A site that mixes charged side chains with aromatic rings poses a chemical problem: a binder must cover the rings while compensating each charge it takes away from water. The putative magnesium-dependent phosphatase YER134C of Saccharomycetales presented such a surface, built mostly from loops, to a helical minibinder of 78 residues. All structures here were computed, and every verdict on binding is a prediction from a modeled interface rather than a measurement.

Target sequence: MTGYPDVAAFDLDYTIWPCYCDTHLHGPFKPVKSSNGEVLTIICRDGYELTIYKDIPRILGDLKDNGVKLMTASRTWAPEIAQEILKIFKVKYAGVVTPLANLFDEFQWGERSKIGHLRDGLKDLYNTSDLKSKKICLFDDESRNKEVEKYGVKFVYVRDPENGPSWKLYQDYLSGKV

Starting binder: MLDLPIDPELLADYLAERRARRRLEGPAREALDEQLARFFRPREGTTPAERARQRRLHRQMREVADDEYQREEARRRQ

Co-folded model of the target and the binder:
């Protein structure tokens, strides 16, 4: 039985939010505060509204509750936009509303391969670049990134750009069904 | 490489602008980012099927640009 990984890496575009942040989003960004203080939606220039995928807070929270190190792995050419909106989005975790960025232990981004992102992130987290030394998964919406499996990383394919990773997909990963 | 037909002139323009963006900073980069957005703006009245097609086209264009960049980076490291 599989269970929890040591590290869960997440793509950002079409994995955390339903857009390409470097292309579709233009600041300034305004938070839309919900009644419980969460910020799950932001308003961009020209009134475009962006909402993070509905199951993301629950998935990230469960991983963090189980001691999993969370990292980003994004090819975005505008990491400054990703950094900004990760700080503006706020989710409830452990009874506290906190910036989405605070759930992550490591940030890797920029125009290079996911293998490069994962190696650099693992070096920062564990002082090793050996991807086979830890149980690692990557949630990502692009099938070309399945290549990470050659290096011992489990690719969890996010096939639904409307809804992102679902709780069911996540449970299927944990149970070994995917 | 491309599963869906893309206007070759449109693709060439996009690739050239992605390359130029990597060399720019500050206001010039911001202006180019505004121009780059035109390649990906959704059309009014888009149905779910049309949105899915646009996402595939956008992904293909981005994949070509990313692949070009990675080949250039690999050459620099040799």

Each trial was compared with the baseline, the best design up to that point.

The first trial changed binder arginine 62 to glutamine, and a large impairment of binding was predicted. From the third helix, Arg62 had lain against target Tyr20 and Trp77, formed a salt bridge with Asp22 and hydrogen-bonded to Thr23. The glutamine variant could not be placed reliably on the target. A shorter, neutral side chain presumably could not reproduce that combination of ring contact and charge pairing.

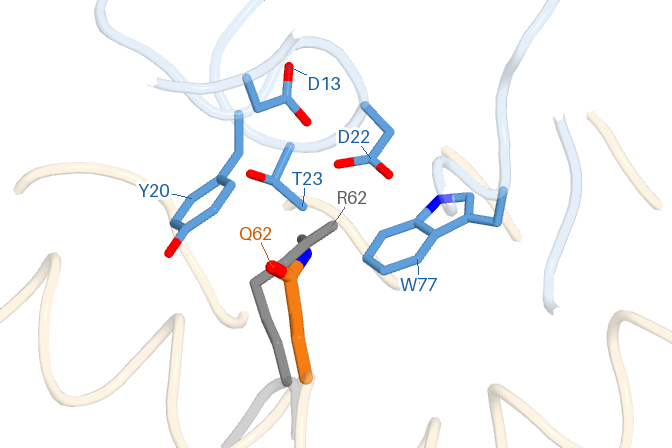
Arginine 62 to glutamine near target Asp13, Tyr20, Asp22, Thr23 and Trp77, with the old side chain gray, the new one orange and target residues blue. These views use one predicted model apiece and draw its polar contacts as dashes; a bond that most other predictions lack is treated as absent in the text.

Changing arginine 62 to tryptophan gave a large loss of predicted affinity. Again no dependable complex emerged. An indole could in principle lie against the target's rings, but it offers Asp22 no positive charge, so aromatic surface alone appeared insufficient.

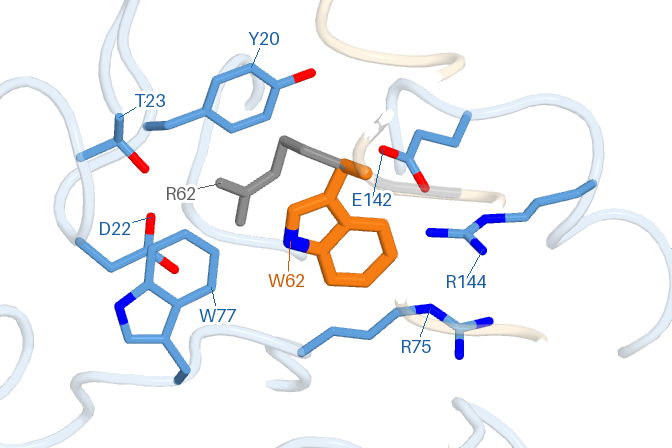
Arginine 62 to tryptophan, laid onto the earlier pose, with target Tyr20, Asp22, Thr23, Arg75, Trp77, Glu142 and Arg144.

For the variant taking tyrosine 69 to glutamine, the computed strength of binding shrank. Binder Tyr69, farther along the third helix, had rested against target Glu111, and without it the binding geometry was uncertain. The broad ring may have covered that glutamate in a way a flexible amide could not.

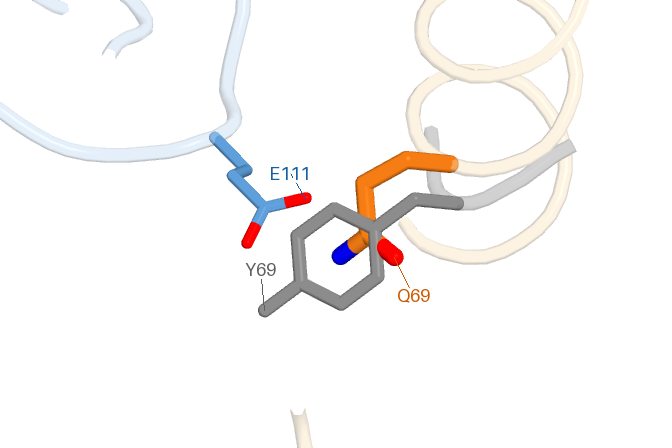
Tyrosine 69 to glutamine beside target Glu111.

Converting arginine 22 to tyrosine was predicted to render the binder much less potent at binding. This first-helix arginine had formed a salt bridge with target Glu111, and the variant had no well-defined placement. Glu111 seemed to need a countercharge from this direction, even though binder Arg18 also paired with it in the baseline.

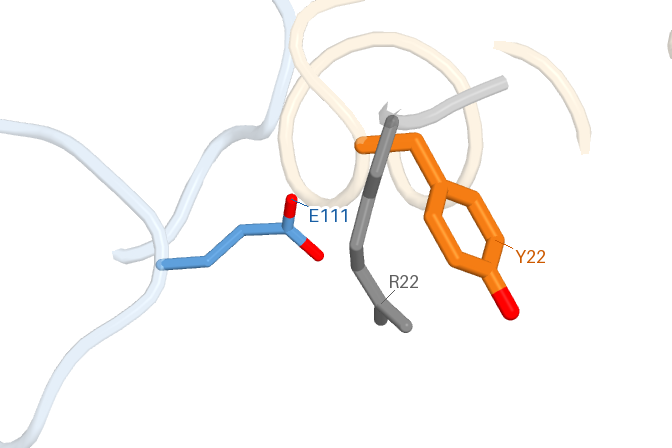
Arginine 22 to tyrosine, laid onto the earlier pose, beside target Glu111.

The binder was next changed from tyrosine 14 to glutamine, with severe impairment of modeled binding. Its Tyr14, in the first helix, had only grazed target Trp77, yet the variant yielded no trustworthy complex. So light a contact did not explain the result, though the ring may have supported the binder's own fold.

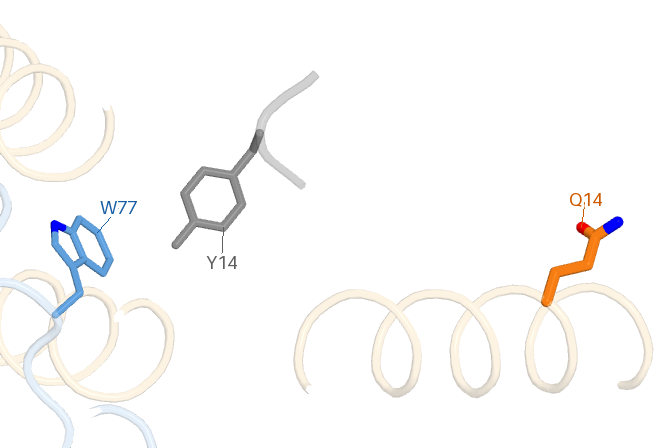
Binder tyrosine 14 to glutamine, laid onto the earlier pose, near target Trp77.

Changing alanine 37 to lysine left predicted affinity about level. In the second helix, Ala37 had just brushed target Thr23 and His26. Lysine pressed against both and hydrogen-bonded to the backbone of Leu25, gains perhaps offset by the cost of ordering a long, charged chain. The baseline kept alanine.

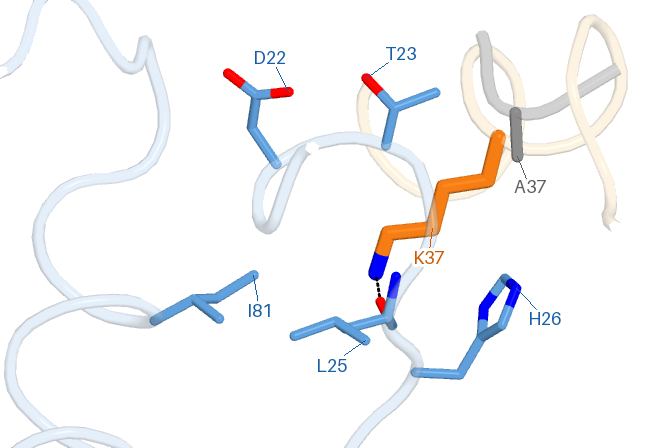
Alanine 37 to lysine among target Asp22, Thr23, Leu25, His26 and Ile81.

With proline 48 changed to arginine, the computed strength of binding grew greatly. Pro48, in the third helix, had made no lasting contact with the target, and arginine only skimmed Glu162. Elsewhere, binder Glu34 settled against target His26, while binder Arg41 met His24 and hydrogen-bonded to its backbone. A positive charge near Glu162 may have helped, as may a small adjustment of the binder on losing proline. This variant became the baseline.

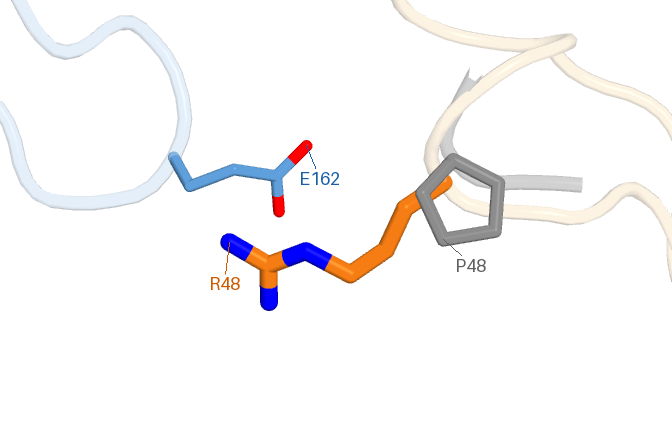
Proline 48 to arginine near target Glu162.

Replacing arginine 62 with lysine was predicted to make the binder less potent than this baseline. Lysine retained the salt bridge to target Asp22 and the contact with Tyr20, but gave up Trp77 and Thr23. Binder Ala37 gained contact with His26, while Glu34 lost it and Arg41 no longer lay against His24. Together with glutamine and tryptophan, lysine suggested that charge preserved the placement, while arginine's flat guanidinium group supplied additional ring contact and hydrogen bonding.

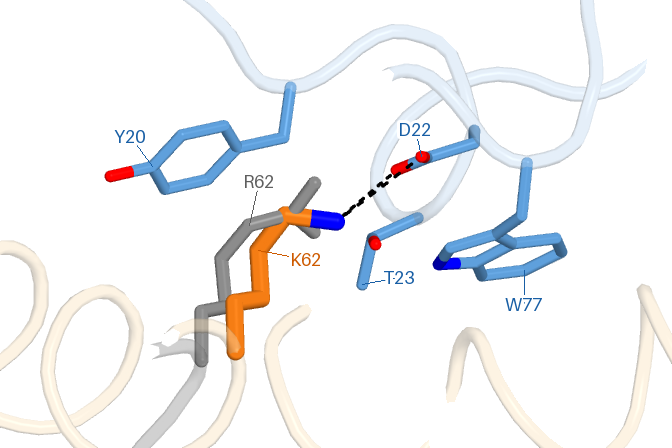
Arginine 62 to lysine with target Tyr20, Asp22, Thr23 and Trp77.

The next trial changed arginine 48 to phenylalanine, and impaired binding was predicted. The ring made fuller contact with target Glu162 than arginine had. A nonpolar group beside a carboxylate was probably a poor exchange for even a loosely held positive charge.

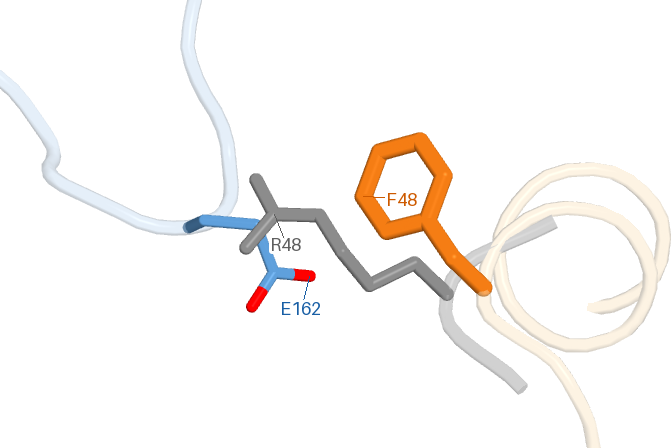
Arginine 48 to phenylalanine beside target Glu162.

Changing alanine 37 to serine brought a loss of predicted affinity. Where alanine had lightly met target Thr23, serine hydrogen-bonded to that residue's backbone and to His26, against which it also rested. Binder Asp67 gained a salt bridge to target Arg144, and Gln70 reached Ser113. However, binder Arg41 lost its hold on target His24 and Tyr48, which may have outweighed the additions.

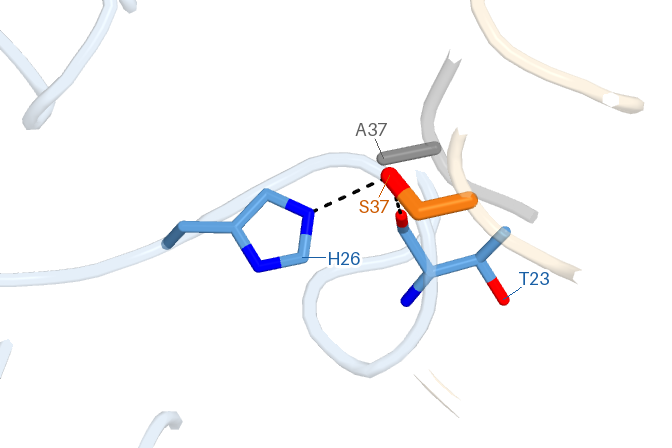
Alanine 37 to serine with target Thr23 and His26.

When arginine 62 to tryptophan was tried on the baseline carrying Arg48, the computed strength of binding shrank sharply. Arginine's network with target Tyr20, Asp22, Thr23 and Trp77 gave way to an unresolved complex. The earlier improvement apparently could not compensate for removing this charge.

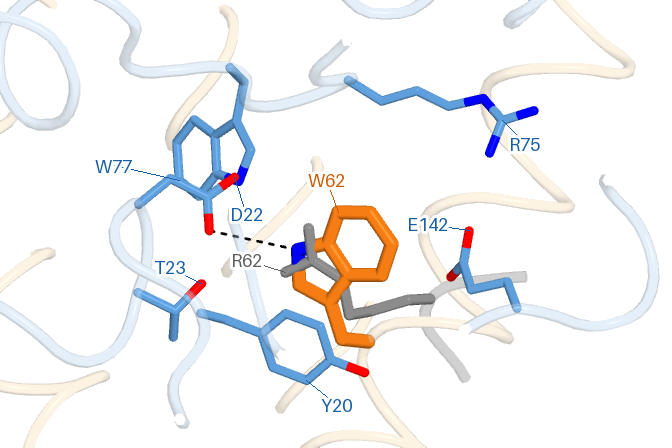
Arginine 62 to tryptophan with target Tyr20, Asp22, Thr23, Arg75, Trp77 and Glu142.

Converting alanine 37 to aspartate was predicted to leave the binder less potent. The faint contact with target Thr23 was replaced by contact with His26, including a backbone hydrogen bond, and the binder sat differently on the target. A carboxylate near target Asp22 may have been unfavorable, although the shift made a single cause hard to assign.

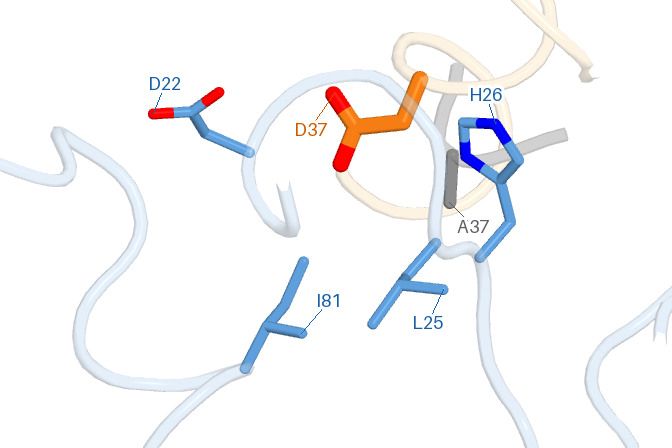
Alanine 37 to aspartate, with the old binder laid onto the new pose, near target Asp22, Leu25, His26 and Ile81.

The binder was then changed from glutamine 35 to arginine, and a large enhancement of binding was predicted. Neither side chain at this second-helix position kept in contact with the target. Elsewhere, binder Arg21 reached target Ala78, Arg29 formed a salt bridge with Glu80, and Ala37 made a backbone-to-backbone hydrogen bond with Thr23. Binder Glu63 also escaped the like charge of target Glu142, while Phe40 and Arg62 gave up their packing and hydrogen bond, respectively, with Thr23. The benefit seemed indirect, perhaps arising from a reseating of the second helix. This variant became the baseline.

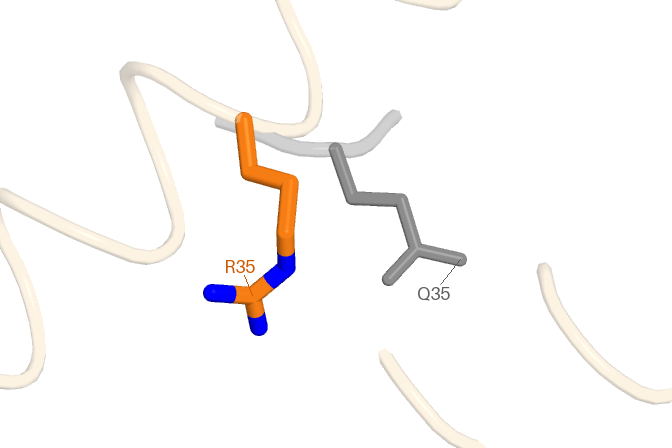
Glutamine 35 to arginine, with no target residue close enough to be drawn.

On this baseline, alanine 37 to aspartate gave a large loss of predicted affinity. Alanine now nestled against target His24 and Leu25 while bonding to the backbone of Thr23. Aspartate instead lay against Thr23 and His26, hydrogen-bonding to the latter. Binder Arg21 and Arg29 lost their salt bridges to Glu80, and binder Glu63 and Asp66 came close to target Glu142 and Glu111, respectively. Since lysine had been tolerated earlier, size alone was an unlikely explanation; a short, polar side chain seemed to seat the helix less favorably.

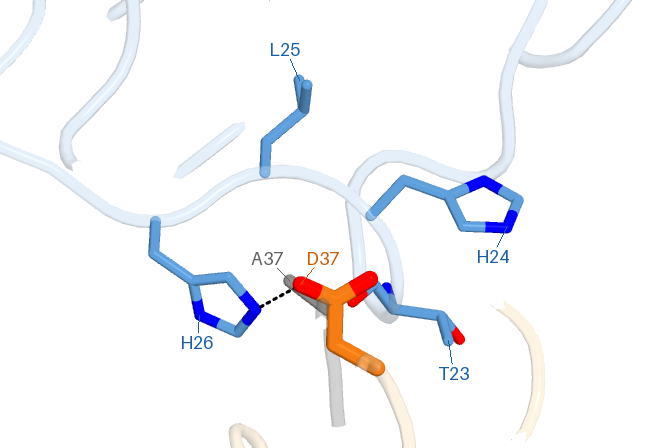
Alanine 37 to aspartate with target Thr23, His24, Leu25 and His26.

For the variant taking glutamate 34 to glutamine, the computed strength of binding fell steeply. Binder Glu34 had rested on target His26, whereas glutamine only grazed Arg45. Binder Phe40 and Arg62 recovered their Thr23 contacts, but the salt bridges to Glu80 and the contact with Ala78 disappeared, and Glu63 again approached Glu142. As the two side chains are nearly the same size, the negative charge probably helped position the second helix.

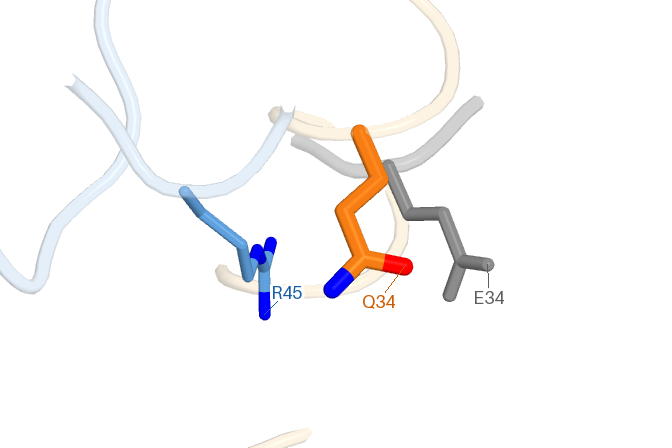
Glutamate 34 to glutamine, with the old binder laid onto the new pose, near target Arg45.

The best design overall carried two edits, proline 48 to arginine and glutamine 35 to arginine. Its interface was modeled with confidence, and it was predicted to bind far better than the starting binder.

Final binder: MLDLPIDPELLADYLAERRARRRLEGPAREALDERLARFFRPREGTTRAERARQRRLHRQMREVADDEYQREEARRRQ

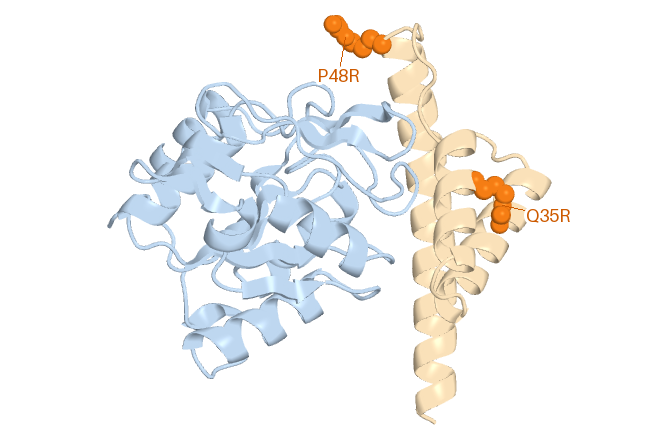
The final complex, with the target pale blue, the binder pale orange and side chains that differ from the start as orange spheres.

The predictions favored a binder that met this target's acidic residues with arginines. Binder Arg62 paired with target Asp22 while lying against Tyr20 and Trp77, and no substitute tried matched it. Arg22 was favored opposite Glu111, along with the tyrosines at binder positions 14 and 69. The final model also paired binder Arg18 with Glu111, Arg21 and Arg29 with Glu80, Arg51 and Arg55 with Glu162, Arg41 with Asp46, and Asp66 with Arg144, although these binder positions were never edited.

Along the target loop from Thr23 to His26, the predictions favored glutamate at binder position 34, alanine at 37 and an undisturbed Arg41. They also favored arginine at 35 and 48, despite little or no direct contact. They argued against removing the charges at 22, 34 and 62, placing phenylalanine at 48, or introducing serine or aspartate at 37, where new local hydrogen bonds came with a weaker predicted interface overall.